# Reading a nanobody interface with a thioesterase superfamily protein

The starting design is a 122-residue nanobody modelled against the strands and N-terminal loop of a thioesterase superfamily protein from Betaproteobacteria.

Target: MNTSQARIPTLRVRALPSSTNAYGQVQAGWLMGQIDMAGSMVAERLSKGPVTTVAVNAFQFAAPIQVGDTVSLYVDTLRVGQKSLTFKICVLAERLQGEEVLVTEVIVTFVAIDSNGKSRLLSKAD

Starting design: EVQLVESGGGLVQPGGSLTLSCAASGFTIRIGSTAWYRQAPGKKRELVAGILFGGDIFYMDSVKGRFTISRDNAKNSVYLQMNSLRAEDTAVYYCARNLVRRRGRPGLYQDWGQGTLVTVSS

In silico complex, binder last:
Amino acid sequence: MNTSQARIPTLRVRALPSSTNAYGQVQAGWLMGQIDMAGSMVAERLSKGPVTTVAVNAFQFAAPIQVGDTVSLYVDTLRVGQKSLTFKICVLAERLQGEEVLVTEVIVTFVAIDSNGKSRLLSKAD
Amino acid sequence: EVQLVESGGGLVQPGGSLTLSCAASGFTIRIGSTAWYRQAPGKKRELVAGILFGGDIFYMDSVKGRFTISRDNAKNSVYLQMNSLRAEDTAVYYCARNLVRRRGRPGLYQDWGQGTLVTVSS
Repeated sequence: MNTSQARIPTLRVRALPSSTNAYGQVQAGWLMGQIDMAGSMVAERLSKGPVTTVAVNAFQFAAPIQVGDTVSLYVDTLRVGQKSLTFKICVLAERLQGEEVLVTEVIVTFVAIDSNGKSRLLSKAD
Repeated sequence: EVQLVESGGGLVQPGGSLTLSCAASGFTIRIGSTAWYRQAPGKKRELVAGILFGGDIFYMDSVKGRFTISRDNAKNSVYLQMNSLRAEDTAVYYCARNLVRRRGRPGLYQDWGQGTLVTVSS
């Protein structure tokens, strides 16, 4: 059975002029902040506690983000380890003119931490 | 409209090999990743392997070293080479593709194939 269903983004945000470099291009650093936020929201929920980002694998642009774009981030769980969570995060941009484009796909890994910032097992979120 | 068709499933003995394929009908300008999932009887569907738009590949831990995912962009197809098959690999295997839809309700959509059964006898 072939099915197609619209996905709901984890995070949706507008790219503003304050996020641009000297050439007027939306900065990769701003996008990294959005990626980290979207991923950590899901990781915190799954681990039931604080997490920290430990790796970001692929960061290649299929298209640039433009000022005024509505940027949507979709998080998929790739792996749930003993202490770590790995996600794929898909980033789309809707242009002011309405066209939707793929910006990037990234793989991000989070580690669950305790109140001292040390890694903890996901089962010990109490 | 994009259709995903899985093929290559069948009955195989432990230690055997199979190649699954996932073909999308027609040429598409949509961009996204492709992943294989599997669902054994009485269990939840689980991610097996995937390939991102840019070529990065991931595998679940239990299949690393035994399964290889590859992509042929000219044929709009993704393959899963499964070696050293075990009884626990018995499942229906589904391919799923994230696609960007531009018309109607724009956004990210996930399309699924119908699945192909892999049975490892024992």

Numbering runs sequentially along each chain, without an antibody scheme. The binder's CDR3 follows the target's N-terminal loop from Ser4 to Arg7 and reaches across target Tyr74, Leu92 and Glu100. CDR1 and CDR2 meet target Lys88 and Glu105, while CDR2 and the framework cover target Leu78 and Arg79.

Every structure and shift in binding here is computed, not measured. Each mutant is made from, and compared with, the baseline: the best design so far.

## F58I

Q: Would F58I be expected to raise or lower binding?

A: Lower it, most likely. Phe58 in CDR2 rests against target Leu78, and with isoleucine the binder cannot be placed reliably. In this sequence context, the smaller side chain may fail to replace the ring's packing.

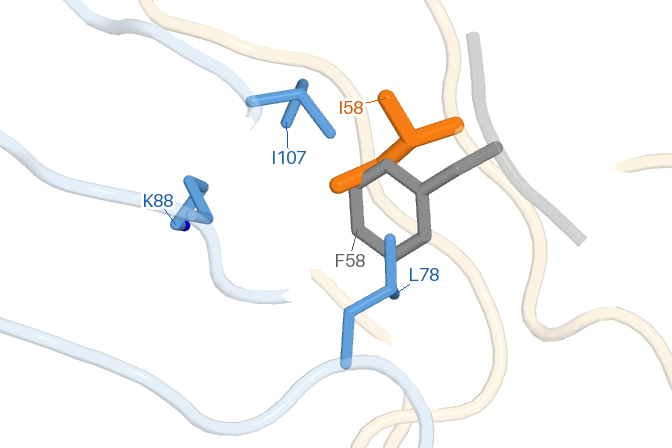
F58I, with the old side chain gray, the new one orange, and target Leu78, Lys88 and Ile107 blue. Each close-up shows one of several predicted models, with close polar atoms joined by dashes; the discussion ignores those that don't recur across predictions.

## L52N

Q: What is the predicted verdict on L52N: tighter, looser or the same?

A: Looser. Leu52 in CDR2 lies against target Lys88, Glu105 and Ile107, whereas the mutant has no dependable placement. Polar asparagine probably makes a poor partner for the hydrocarbon parts of those side chains.

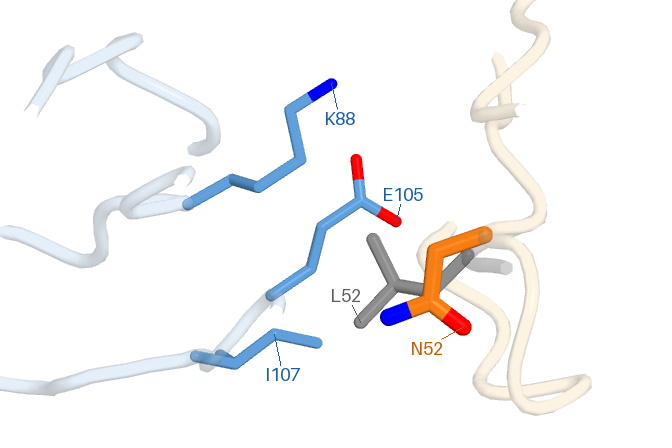
L52N laid onto the baseline's pose, beside target Lys88, Glu105 and Ile107.

## D56E/Q110I

Q: Is D56E/Q110I a predicted upgrade over the baseline?

A: Yes, it's an upgrade. In CDR2, Asp56 only grazes target Ala58, while the longer Glu56 packs against target Asn57 and hydrogen-bonds to it. In CDR3, Ile110 keeps glutamine's backbone hydrogen bond with target Gln5 and its packing against target Arg7. Either change could be responsible, and both enter the baseline.

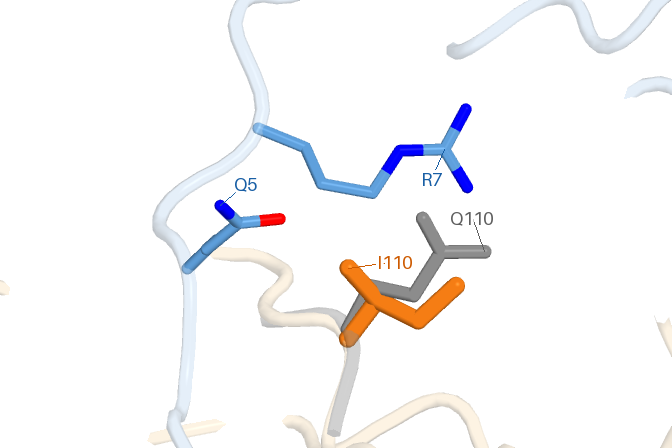
Q110I with target Gln5 and Arg7.

## L108N

Q: Should we expect L108N to raise or lower binding?

A: Lower it, most likely by a lot. Leu108 in CDR3 pairs its backbone with target Arg7 and nestles among target Arg7, Tyr74, Cys90 and Leu92. The mutant yields no trustworthy complex, plausibly because an amide is costly to bury in this largely nonpolar patch.

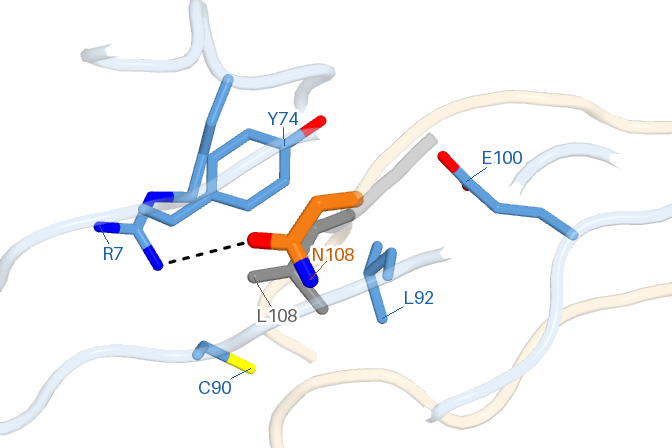
L108N among target Arg7, Tyr74, Cys90 and Leu92.

## S33D

Q: Is modelled binding tighter, looser or the same with S33D?

A: About the same. Ser33 in CDR1 hydrogen-bonds to target Lys88 and Glu105. Aspartate forms a salt bridge with the lysine but brings its negative charge close to the glutamate. Attraction and repulsion may roughly cancel, and the baseline keeps serine.

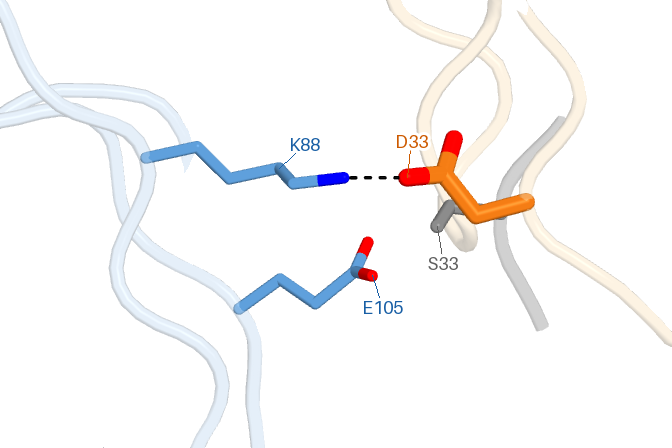
S33D with target Lys88 and Glu105.

## G107I

Q: Does G107I upgrade predicted binding?

A: No, it's a large downgrade. Gly107 in CDR3 only brushes target Leu92 and Glu100, yet isoleucine leaves the binder's position uncertain. The loop may need a backbone shape that glycine adopts easily, or may lack room for a branched side chain.

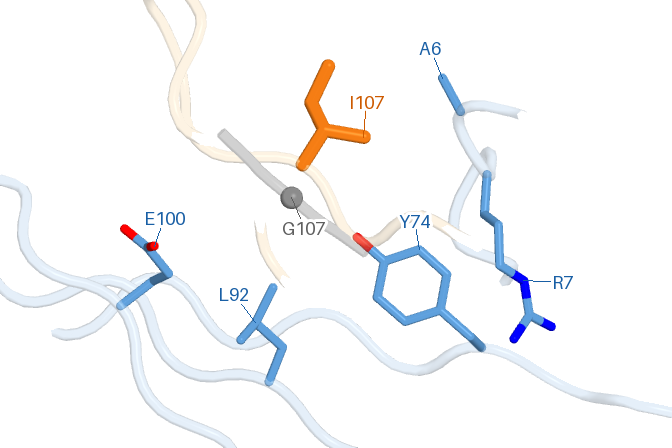
G107I near target Arg7, Tyr74, Leu92 and Glu100.

## L52Y

Q: Would L52Y be expected to raise or lower binding?

A: Lower it sharply, most likely. In this baseline, binder Leu52 fits against target Lys88, Glu105, Val106 and Ile107. No convincing arrangement emerges for tyrosine, whose ring may be too bulky. Taken with L52N, this suggests that both size and nonpolar character matter here.

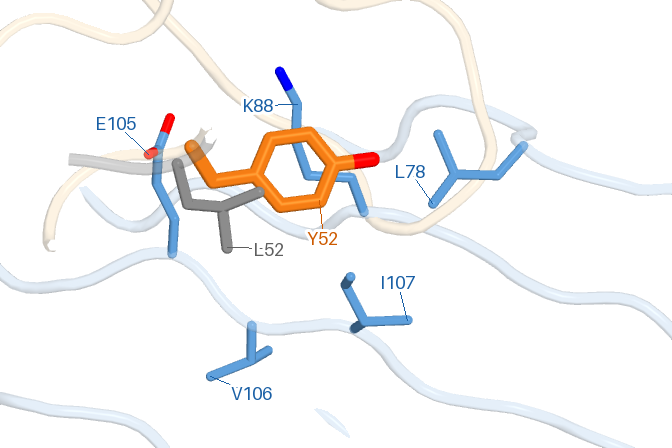
L52Y laid onto the baseline's pose, with target Lys88, Glu105, Val106 and Ile107.

## Y109F

Q: What is the computed verdict on Y109F: tighter, looser or the same?

A: Much the same. Either ring at this CDR3 position lies against target Gln5 and Ala6, so the hydroxyl appears dispensable. Binder Gly107 gains a backbone hydrogen bond to target Glu100 without evident benefit, and tyrosine stays.

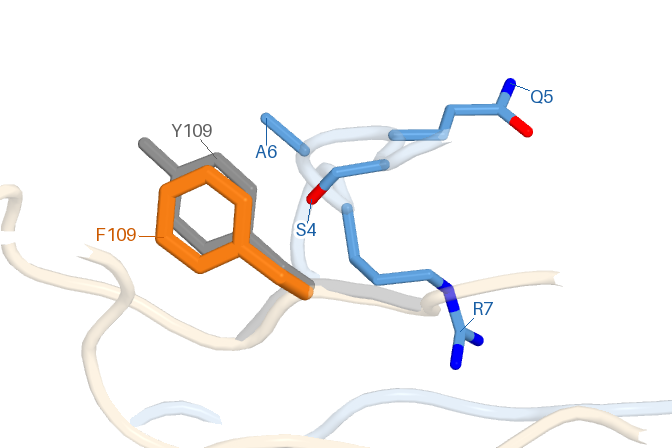
Y109F along target Ser4, Gln5, Ala6 and Arg7.

## I110N

Q: Is I110N an upgrade for predicted binding?

A: No, it's a downgrade. Like isoleucine, binder Asn110 pairs its backbone with target Gln5 and touches target Arg7. Hydrogen bonds even appear from binder Asn98 to target Lys88 and from the binder's Gly107 backbone to target Glu100. The contacts do not explain the loss, though isoleucine's preference for an extended backbone could matter.

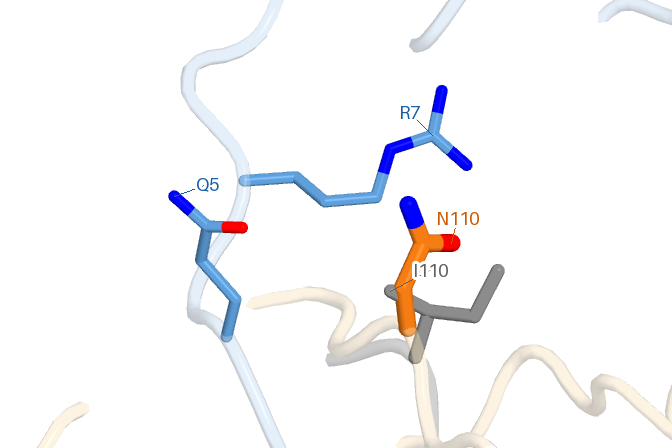
I110N with target Gln5 and Arg7.

## V100R

Q: Is V100R predicted to raise or lower binding?

A: Lower it, most likely. Val100 in CDR3 sits against target Leu92 and Glu100. Arginine keeps both, reaches target Val101 and hydrogen-bonds to the backbone of target Glu100, a residue that binder Gly107 now bonds to as well. These gains do not explain the result; perhaps a long, charged side chain is costly beside the target's leucine.

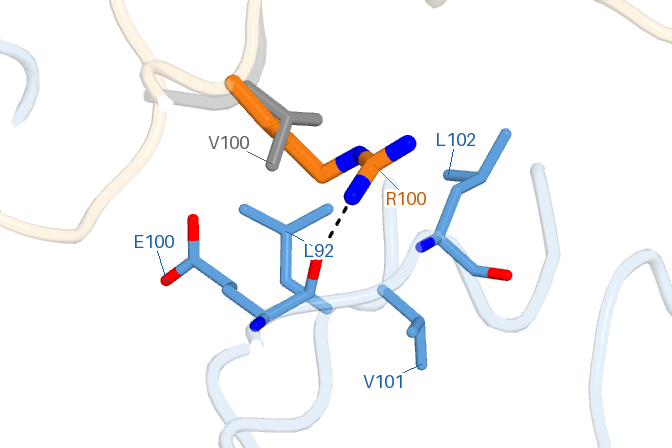
V100R with target Leu92, Glu100, Val101 and Leu102.

## S33P

Q: Does S33P make predicted binding tighter, looser or the same?

A: Looser. Binder Ser33 hydrogen-bonds to target Lys88 and Glu105, while proline merely leans on the glutamate. Since aspartate is tolerated, losing the polar link to the lysine may be the cost, although proline could also strain CDR1.

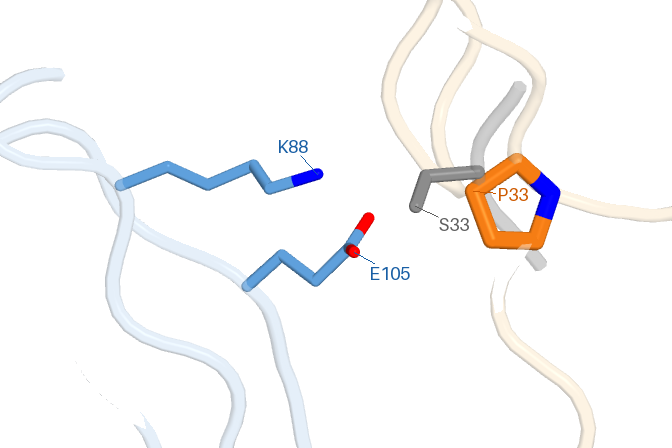
S33P beside target Lys88 and Glu105.

## F53Q

Q: Is F53Q a predicted upgrade over the baseline?

A: No, it's a downgrade. Phe53 in CDR2 covers target Ala62, Leu102 and Glu105, and its backbone hydrogen-bonds to that glutamate. With glutamine the binding mode is unresolved, suggesting that a flexible amide cannot replace the broad nonpolar ring.

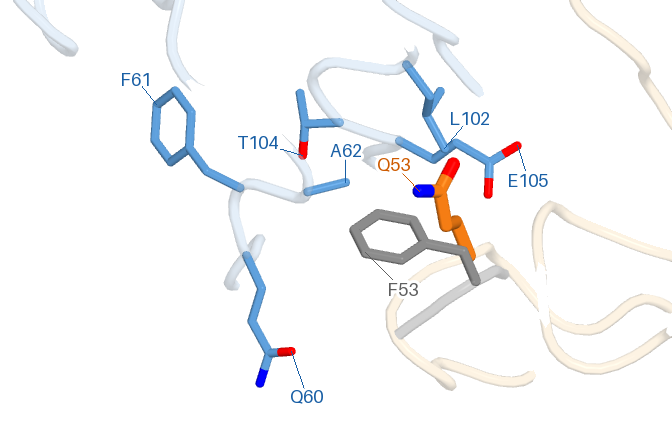
F53Q laid onto the baseline's pose, near target Ala62, Leu102 and Glu105.

## F58W

Q: Would F58W be expected to raise or lower binding?

A: Lower it, most likely by a wide margin. Binder Phe58 contacts target Leu78, but the tryptophan mutant finds no reliable fit. Its larger ring system may crowd this part of the interface.

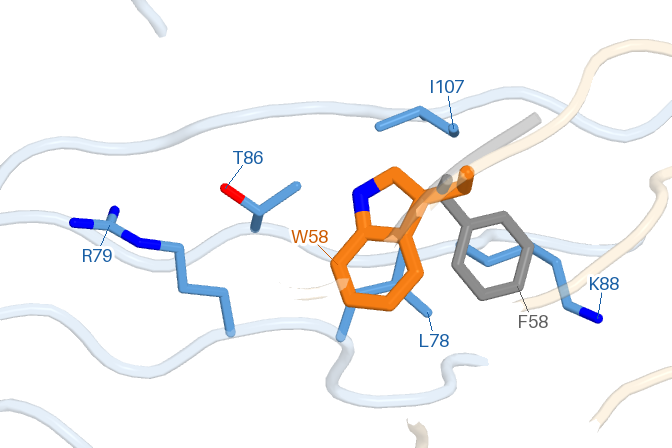
F58W with target Leu78, Arg79, Lys88 and Ile107.

## F58I

Q: With Glu56 and Ile110 in the baseline, is F58I predicted to bind tighter, looser or the same?

A: Much tighter. Where binder Phe58 touches target Leu78 alone, Ile58 also meets target Phe59 and Lys88. Binder Leu52 and Glu56 join it against target Phe59, and binder Arg102 reaches target Glu99. In exchange, Leu52 leaves target Ile107, and hydrogen bonds disappear from Glu56 to target Asn57 and from binder Arg101 to target Ser4.

The compact side chain seems to let CDR2 settle around target Phe59. The same change hurts the starting design, so its effect apparently depends on Glu56, Ile110 or both. F58I joins the baseline.

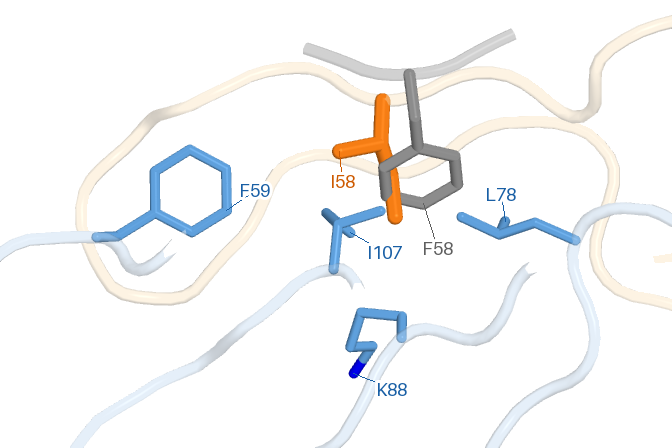
F58I with target Phe59, Leu78, Lys88 and Ile107.

## L108V

Q: Does L108V upgrade modelled binding?

A: No, it's a steep downgrade. Binder Leu108 packs among target Arg7, Tyr74, Cys90 and Leu92, with its backbone hydrogen-bonded to the arginine and tyrosine. The valine mutant cannot be positioned with confidence. Being nonpolar is apparently not enough, and leucine's reach and shape probably matter too.

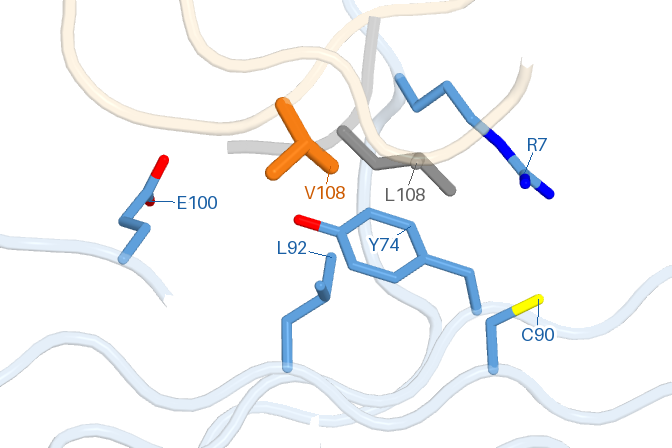
L108V among target Arg7, Tyr74, Cys90 and Leu92.

## Y109P

Q: Should we expect Y109P to raise or lower binding?

A: Lower it greatly, most likely. Binder Tyr109 lies along target Gln5 and Ala6, and proline gives no well-defined complex. Besides removing the aromatic ring, it may distort the stretch where binder residues 108 and 110 pair with the target's backbone.

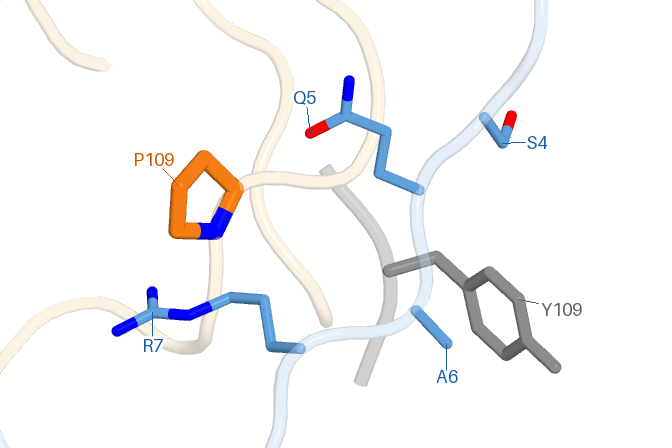
Y109P laid onto the baseline's pose, along target Ser4, Gln5, Ala6 and Arg7.

## V100I

Q: What is the predicted verdict on V100I: tighter, looser or the same?

A: Tighter. Binder Ile100 keeps valine's contacts with target Leu92 and Glu100 and extends to target Leu102. Framework Asp61 also gains a backbone hydrogen bond with target Leu78. The extra carbon probably fills nonpolar space without the charge that arginine brings. V100I is carried forward.

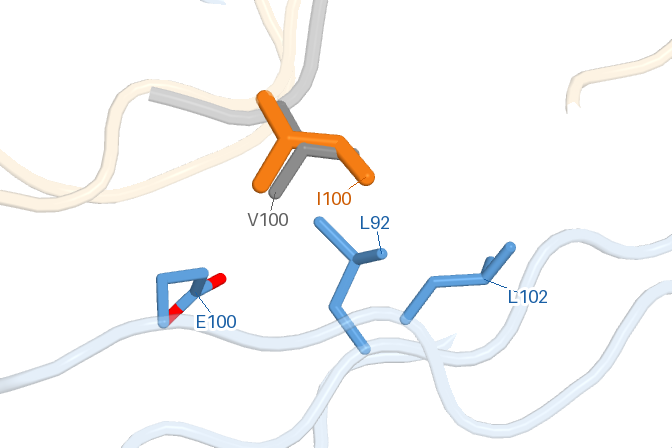
V100I with target Leu92, Glu100 and Leu102.

## G54A

Q: Is G54A an upgrade for predicted binding?

A: No, it's a large downgrade. Glycine and alanine at this CDR2 position both make only glancing contact with target Glu105. However, binder Leu52, Glu56 and Ile58 all lose their packing against target Phe59. Glycine may allow the turn that holds them in place, and it stays in the baseline.

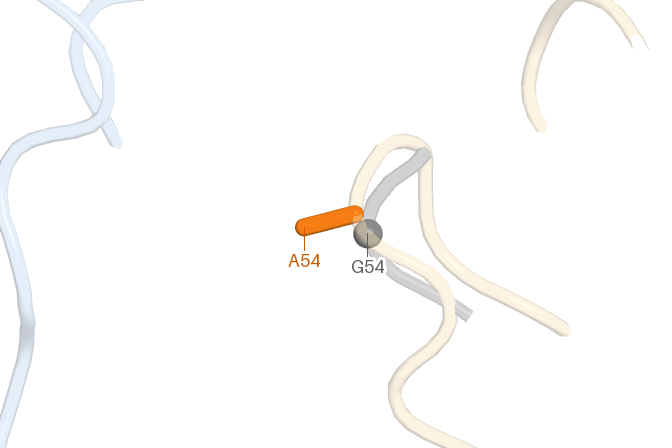
G54A, with no target residue close enough to be drawn.

## The design with D56E/F58I/V100I/Q110I

The best design overall combines these changes. It has a confidently modelled interface and is predicted to bind far better than the start.

Final design: EVQLVESGGGLVQPGGSLTLSCAASGFTIRIGSTAWYRQAPGKKRELVAGILFGGEIIYMDSVKGRFTISRDNAKNSVYLQMNSLRAEDTAVYYCARNLIRRRGRPGLYIDWGQGTLVTVSS

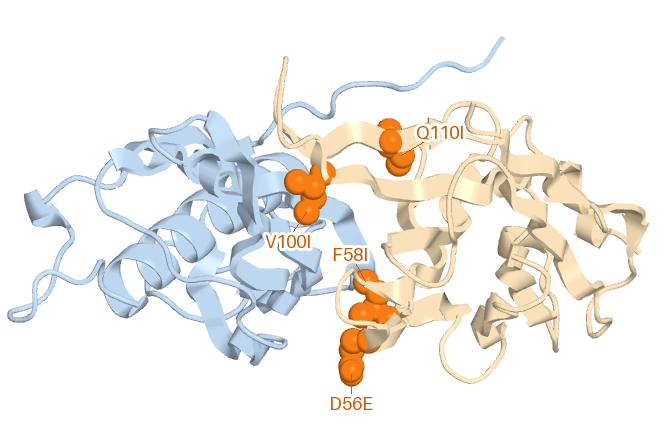
The final complex, with the target pale blue, the binder pale orange and the side chains changed by D56E/F58I/V100I/Q110I as orange spheres.

## What this target wants from a binder

In CDR3, the predictions favor backbone pairing with target Gln5 and Arg7, supported by well-fitted nonpolar side chains. That means leucine at binder position 108 against target Tyr74 and Leu92, tyrosine or phenylalanine at 109, and isoleucine over asparagine at 110. Isoleucine at binder position 100 spans target Leu92 and Leu102.

In CDR2, they favor Leu52, Glu56 and Ile58 gathered around target Phe59, with Phe53 against target Leu102 and Glu105. Binder Ile58 helps only in the background that carries Glu56 and Ile110. At binder position 33 in CDR1, serine and aspartate fare about equally. Salt bridges from binder Asp61 to target Arg79 and from binder Arg102 to target Glu99 appear in the final model, though no mutant tests them.

The predictions argue against replacing binder Gly54 or Gly107, placing proline at 33 or 109, enlarging 52 to tyrosine or 58 to tryptophan, and shortening Leu108. They also disfavor the polar or charged side chains tried at binder positions 52, 53, 100 and 108, even when new hydrogen bonds come with them.